User: The target is KaiC protein from Halobacteriales.

Target sequence: MGFDGIEFRGDESVPGFSNLLAELKTGGCNLLVTGQVSERVSARATRTLLGDPAADRKRIVALTDSTTRHVEPCLPTGVRLDSSDVWVIDQRNGERSTPTSASVSDVELPTRQDGQNELWNLAEEIVLAIGFFDTTTDGLEPAGLRLSVDSLSFLAEQHSRTEFECFLRMLTAIIRGVRAMGHYHLPIADDDPLVTELSPLFDARIELRQRDGLVPEQRWHVPTYERSTNWVRL

Starting minibinder: MSDRELFRRILRNEEDRRILREIIRMIIEAFLAGNGEAFRALYKFLKRFIRVILDGDRNDDSEREIDEIYEEFLAFRAARSS

In silico complex, binder last:
């Protein structure tokens, strides 16, 4: 069994890491993705984490501060934006590549009227999408649902830290409950205090980098093992 | 018709949208209150409701099932406020 959507070519760093990755896919997981990298590098990470296009996956892509043109690069090769297996939640003011006969508001859950809060509107639509896929599959398989949130930076700026962390606790718990795999972009330096503050909410942290003239790389930080992998190609 | 197209039809039905929003709001509230039993029960209501809507045809049997699910949901909601 390979790590569908999560791959290390050659075990370069941590004994037992392959077993850990298998357990993350079996029990579900939440992954924080850090690093001050371009949107293209972040999109490549998302393509990997959204899983093998040949496998039967359900994919939720939540966009908070990206442009519409970055949705297609985030999807694995061969996965169409207009597929019934893809659910895009777009809180940006941008265009989608999926043809639409109605405004974006016609496909979104109505905004809550009392205690209006865009963070919780996002939470409501994510919960709806999870429920939809859980229902249409008659029960999600382990790692069968993939969630991408791009990015936490905007959400953290727009809301109190208490409310934001409460949102994350809820969402990460739901993802674990349906044994899905969620990844959450925070494209800031990995040593930023915010990364340290949020890291306990996640099962692992994936640090991204791209050095000049080189391919993008990733490094995993796994609290359970108190270790990091070597830098490997993304 | 794909499940996604069927779901878009659900979103155009104002009463179904209202019920879905109400259930989901309570799911979030149950989680915030630390009430795992309520959370799981409400999520089950969500899935049951989605299933009936996705059966496609709105006939007397499906409307009766929606009404039954909604009545169970209302009873659940009333019990939480006591």
């Amino acid at each position: 069994m390979g790590f569908d959507g999560i791959e290390f070519r050659g075990d370069e760093s941590v004994p037992g890491f392959s077993n850990l990755l298998a357990e993350l896919k079996t029990g579900g997981c939440n992954l924080l993705v850090t690093g001050q990298v371009s949107e293209r590098v972040s999109a490549r990470a998302t393509r990997t984490l959204l899983g093998d296009p040949a496998a039967d996956r359900k994919r939720i892509v939540a966009l908070t501060d990206s442009t519409t043109r970055h949705v297609e690069p985030c999807l694995p090769t061969g996965v169409r934006l207009d597929s019934s297996d893809v659910w895009v939640i777009d809180q940006r003011n941008g265009e989608r590549s999926t043809p639409t006969s109605a405004s974006v508001s016609d496909v979104e859950l109505p905004t809550r009227q009392d205690g209006q809060n865009e963070l919780w509107n996002l939470a409501e639509e994510i919960v709806l999408a999870i429920g939809f896929f859980d229902t249409t599959t008659d029960g999600l398989e382990p790692a069968g649902l993939r969630l991408s949130v791009d990015s936490l930076s905007f959400l953290a700026e727009q809301h109190s830290r208490t409310e934001f962390e409460c949102f994350l606790r809820m969402l990460t718990a739901i993802i674990r409950g349906v044994r899905a795999m969620g990844h959450y972009h925070l494209p800031i330096a990995d040593d930023d205090p915010l990364v340290t503050e949020l890291s306990p909410l996640f099962d692992a942290r994936i640090e991204l980098r791209q050095r000049d003239g080189l391919v993008p790389e990733q490094r995993w930080h796994v609290p359970t093992y108190e270790r990091s992998t070597n830098w490997v190609r993304l | 018709m794909s499940d996604r197209e069927l779901f878009r039809r659900i979103l155009r039905n104002e009463e179904d949208r209202r019920i879905l929003r109400e259930i989901i709001r309570m799911i979030i509230e149950a989680f915030l209150a630390g009430n795992g039993e309520a959370f799981r029960a409400l999520y089950k209501f969500l899935k049951r409701f989605i299933r009936v809507i996705l059966d496609g045809d709105r006939n007397d049997d499906s409307e009766r099932e929606i009404d039954e699910i909604y009545e169970e949901f209302l009873a659940f909601r009333a019990a939480r406020s006591s």

Expert: Every structure and effect described here is a computed prediction, plausible but not verified by measurement.

User: What does Arg17→Tyr + Tyr43→Arg do to the binder?

Expert: Predicted affinity falls. In helix 3, Tyr43 lies against target Gly131 and hydrogen-bonds to Asp134. Arginine forms a salt bridge with that aspartate but loses the packing, suggesting that charge cannot replace the ring. Position 17 touches target Pro110 either way.

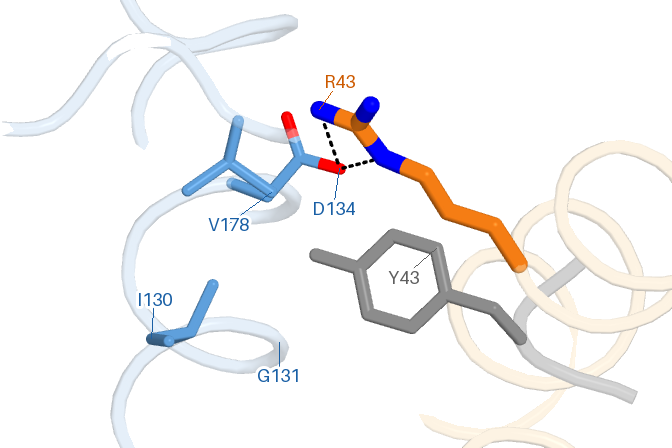
Tyr43→Arg near target Gly131 and Asp134, with the old side chain gray, the new one orange and target residues blue. Each close-up shows one of several predicted models, with close polar atoms joined by dashes; the text goes by what most predictions agree on, which may be fewer bonds.

User: What about Phe7→Leu + Leu46→Ile?

Expert: The pair is predicted to be harmful. Leu7, in helix 1, still meets target Trp87 and Phe132, but position 46 loses its faint contact with target Val127 and Gly131, and the binder shifts. Either change could be responsible.

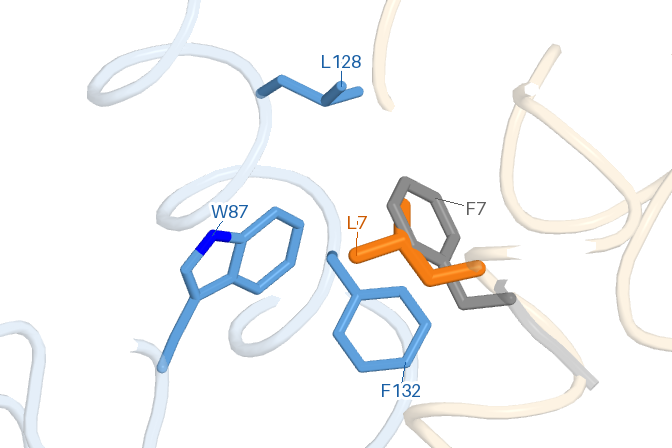
Phe7→Leu beside target Trp87, Leu128 and Phe132.

User: And Lys47→Arg + Arg51→Gln?

Expert: This lowers predicted affinity. Arg47 keeps lysine's salt bridge to target Asp134 and also reaches Asp138, while Gln51 stays against target Thr135 but gives up its own bridge to Asp138. Each aspartate may be better served by a separate positive partner.

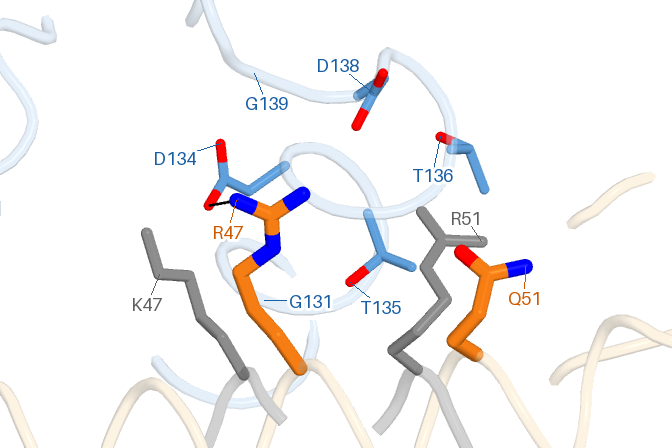
Lys47→Arg + Arg51→Gln with target Asp134, Thr135 and Asp138.

User: How does Phe7→Leu + Ile28→Leu fare?

Expert: It is predicted to be harmless but no gain, so the starting design remains the current lead. Leu7 keeps target Phe132 and loses Trp87. In helix 2, Leu28 meets target Trp120, Ala123, Glu124 and Met170, just as the similarly sized isoleucine does.

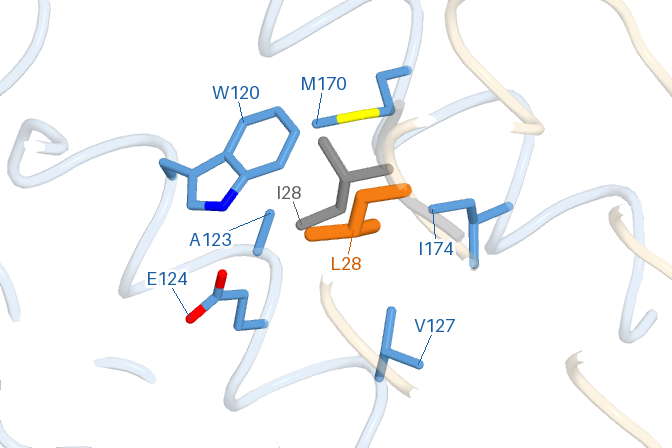
Ile28→Leu among target Trp120, Ala123, Glu124 and Met170.

User: What happens with Arg8→Leu + Arg17→Gln?

Expert: Predicted affinity rises, and this design becomes the current lead. Leu8 grazes target Trp87, where arginine has no stable contact, and Gln17 lets go of target Pro110. Leucine may suit the aromatic neighbor better, but these contacts hardly explain the gain.

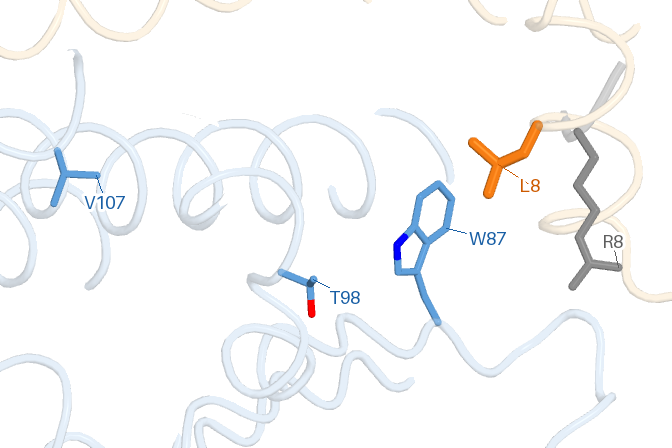
Arg8→Leu near target Trp87, Thr98 and Val107.

User: What does Arg4→Gln + Leu46→Asn do to that lead?

Expert: It is predicted to be very harmful. Gln4 leaves target Trp87 for Phe132 and a hydrogen bond to the Ser84 backbone. Asn46 loses leucine's light touch on target Val127, and binder Tyr43 comes off target Gly131. A polar residue at 46 may disturb the binder's own packing.

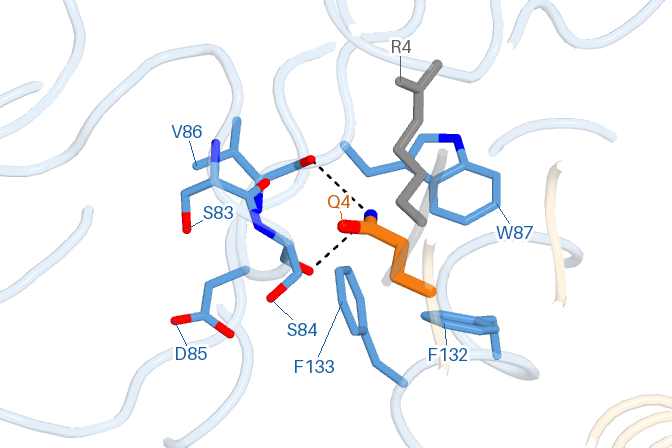
Arg4→Gln beside target Ser84, Trp87 and Phe132.

User: And Arg4→Met + Ile50→Ala?

Expert: Predicted affinity falls sharply, and the binder can no longer be placed reliably. In the current lead, Arg4 rests on target Trp87, and Ile50 covers target Gly131, Phe132 and Thr135. Alanine is probably too small for that patch, though its effect is not isolated.

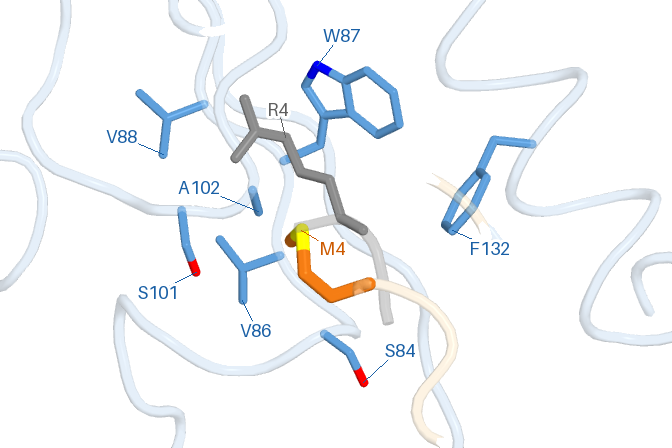
Arg4→Met near target Ser84, Trp87 and Phe132.

User: How about Phe7→Val + Lys47→Tyr?

Expert: This is predicted to be very harmful too, leaving the binding position uncertain. Valine probably cannot span target Trp87, Leu128 and Phe132 as Phe7 does, and neutral tyrosine cannot reproduce lysine's salt bridge to target Asp134.

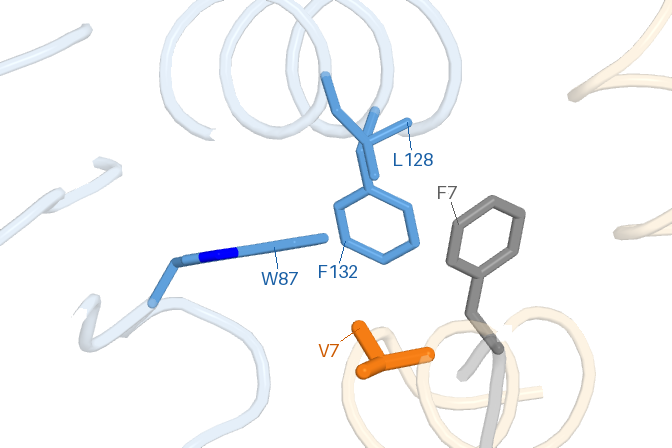
Phe7→Val laid onto the earlier design's pose, with target Trp87, Leu128 and Phe132.

User: What comes of Leu20→Asn + Ile27→Val?

Expert: A large fall in predicted affinity. Ile27 sits against target Val127, which the shorter valine scarcely reaches. Leu20 has no stable target contact here, while Asn20 brushes target Leu128 with a polar side chain. Both changes remove hydrophobic bulk from helix 2, which may loosen its fit.

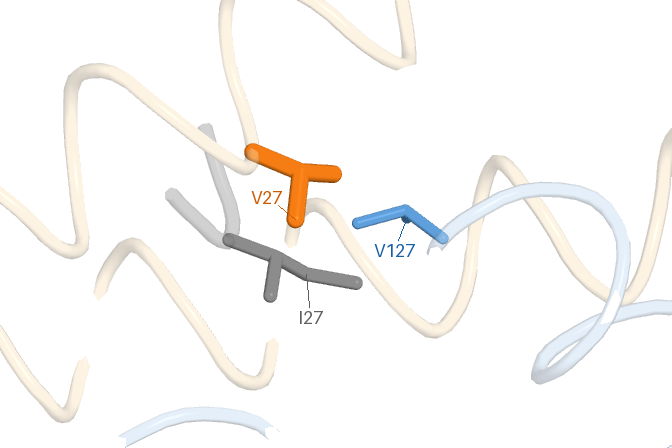
Ile27→Val opposite target Val127.

User: And Asn13→Asp + Ile28→Met?

Expert: The pair is predicted to be helpful and joins the current lead. Met28 keeps target Trp120, Ala123 and Glu124 and regains Met170, a contact missing from the previous lead, perhaps through its longer, flexible reach. Loop position 13 stays off the target, while binder Arg4 gains a salt bridge to target Glu125. Neither change can be credited alone.

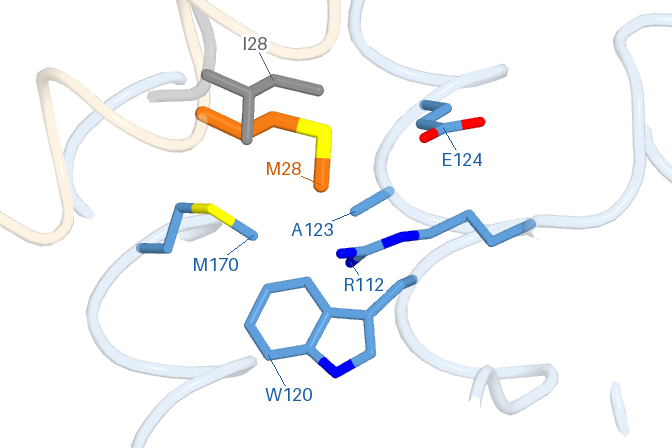
Ile28→Met among target Trp120, Ala123, Glu124 and Met170.

User: What does Ile10→Gln + Arg21→Leu do?

Expert: Predicted affinity rises, so both changes carry forward. Position 21 moves from target Pro110 to Glu124, where leucine may lie along the nonpolar part of the glutamate. Position 10 makes no lasting target contact before or after. The gain comes even though binder Phe7 loses target Trp87.

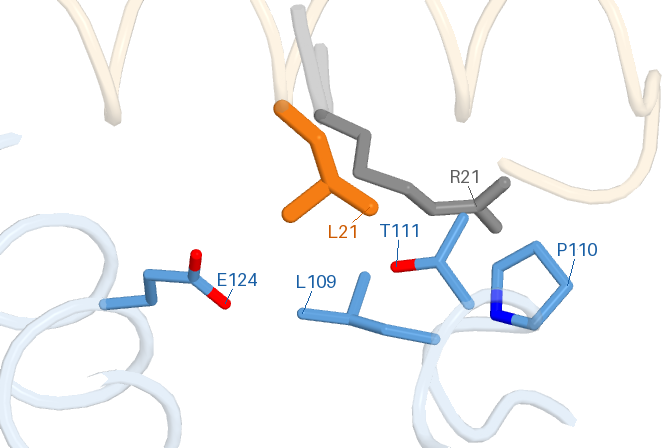
Arg21→Leu near target Leu109, Pro110 and Glu124.

User: How does Phe7→Leu + Leu54→Ile compare?

Expert: Predicted affinity drops steeply. Leu7 keeps target Phe132 but loses Leu128. Ile54 gives up leucine's contact with target Phe132 and only skims Thr135 and Thr136. Since Phe7→Leu is tolerated in an earlier pairing, the altered branching at 54 may matter more, although the background differs.

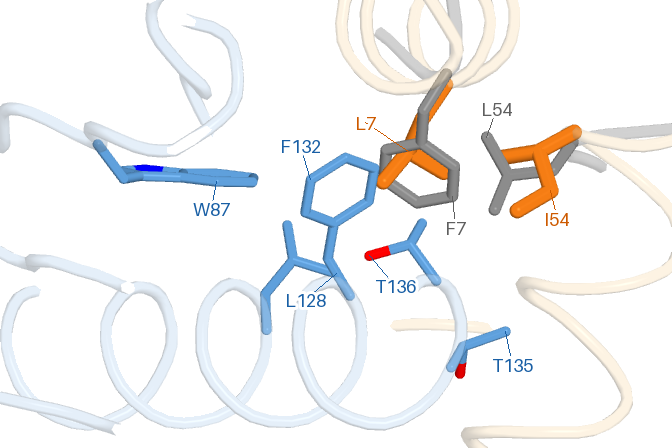
Phe7→Leu + Leu54→Ile around target Leu128, Phe132, Thr135 and Thr136.

User: What about Arg4→Glu + Leu20→Phe?

Expert: It is predicted to be strongly harmful, and no dependable complex emerges. In the current lead, Arg4 lies against target Trp87 and Phe132, and Leu20 now meets target Leu128. Glutamate may suit those aromatic rings poorly, or phenylalanine may crowd the interface.

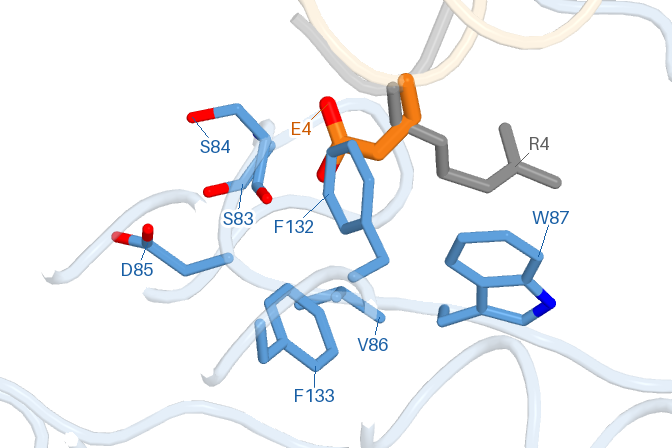
Arg4→Glu laid onto the earlier design's pose, near target Asp85, Trp87 and Phe132.

User: And Leu32→Phe + Ile50→Arg?

Expert: Predicted affinity falls a long way, again without a reliable placement. Leu32 normally contacts target Trp120 and Met170, where a ring may not fit. Arginine brings length and charge to Ile50's uncharged site on target Gly131, Phe132 and Thr135, another plausible cause.

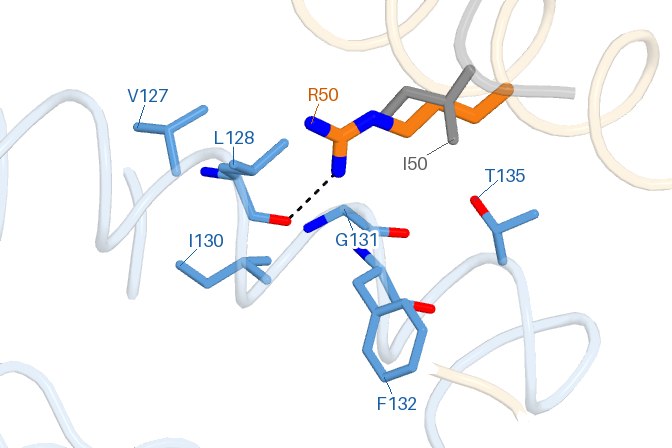
Ile50→Arg beside target Gly131, Phe132 and Thr135.

User: What is the effect of Arg4→Pro + Leu46→Phe?

Expert: The design is predicted to be harmful to binding. Pro4 keeps target Trp87 and Phe132 and adds Ser84. Phe46 settles onto target Val127, Leu128 and Gly131, a surface leucine hardly reaches. However, binder Ile27 loses target Val127 and binder Tyr43 loses target Gly131, so the ring may displace useful neighbors. Proline may also strain helix 1.

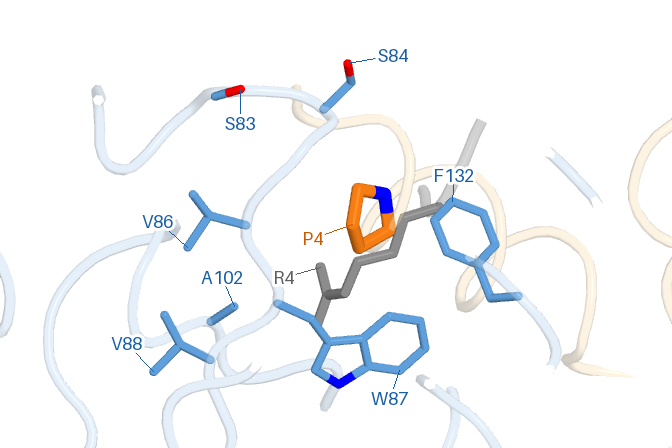
Arg4→Pro near target Ser84, Trp87 and Phe132.

User: How about Asp3→Ile + Glu5→Lys?

Expert: Predicted affinity is about level, so the current lead stands. Ile3 adds target Ser84 and Trp87 to aspartate's contact with Phe132, and position 5 stays off the target. Binder Phe7 trades target Leu128 for Trp87, and binder Phe31 loses target Ile174, so gains and losses may cancel.

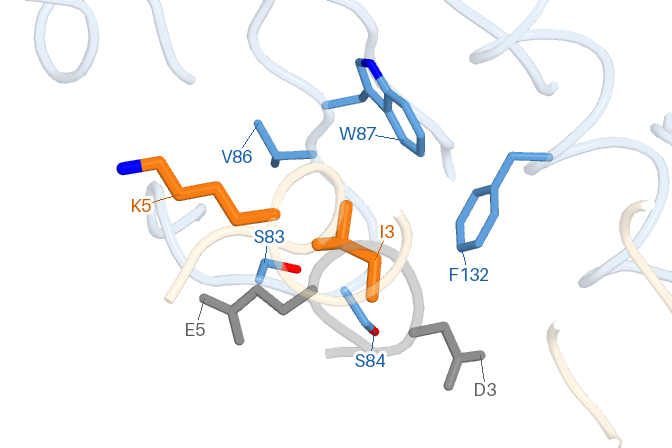
Asp3→Ile + Glu5→Lys, with the old binder laid onto the new pose, near target Ser84, Trp87 and Phe132.

User: Which design is best overall, and what does this target want?

Expert: The best carries Arg8→Leu + Ile10→Gln + Asn13→Asp + Arg17→Gln + Arg21→Leu + Ile28→Met. Its predicted affinity is far above the starting design's, and its interface is modelled with confidence.

Final sequence: MSDRELFLRQLRDEEDQRILLEIIRMIMEAFLAGNGEAFRALYKFLKRFIRVILDGDRNDDSEREIDEIYEEFLAFRAARSS

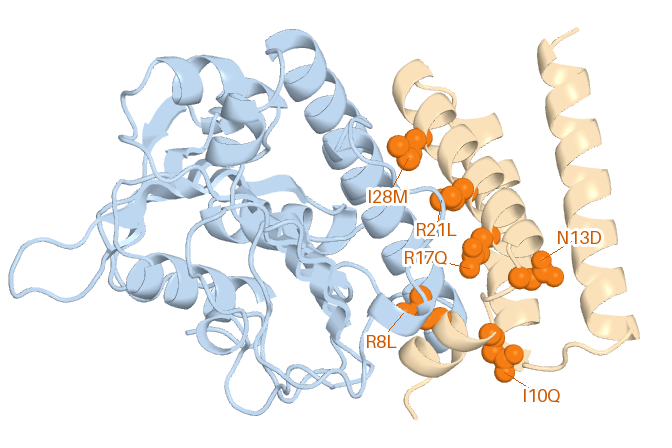
The whole final complex, with the target pale blue, the binder pale orange and side chains that differ from the start as orange spheres.

The predictions favor a hydrophobic face on binder helix 2. Its Leu20, Leu21, Ile24 and Ile27 cover target Glu124, Val127 and Leu128, while its Met28, Phe31 and Leu32 cover target Trp120, Met170, Ala173 and Ile174. They also favor surrounding target Phe132 with the binder's long Arg4, aromatic Phe7 and aliphatic Ile50 and Leu54. At the acidic edge, they favor binder Tyr43 and Lys47 against target Asp134, and binder Arg51 against target Asp138.

Because the changes come in pairs, lessons about single positions are inferences. With that caution, the predictions disfavor replacing binder Arg4, shrinking or charging position 50, making 20 or 46 polar, and adding bulk at the expense of established contacts.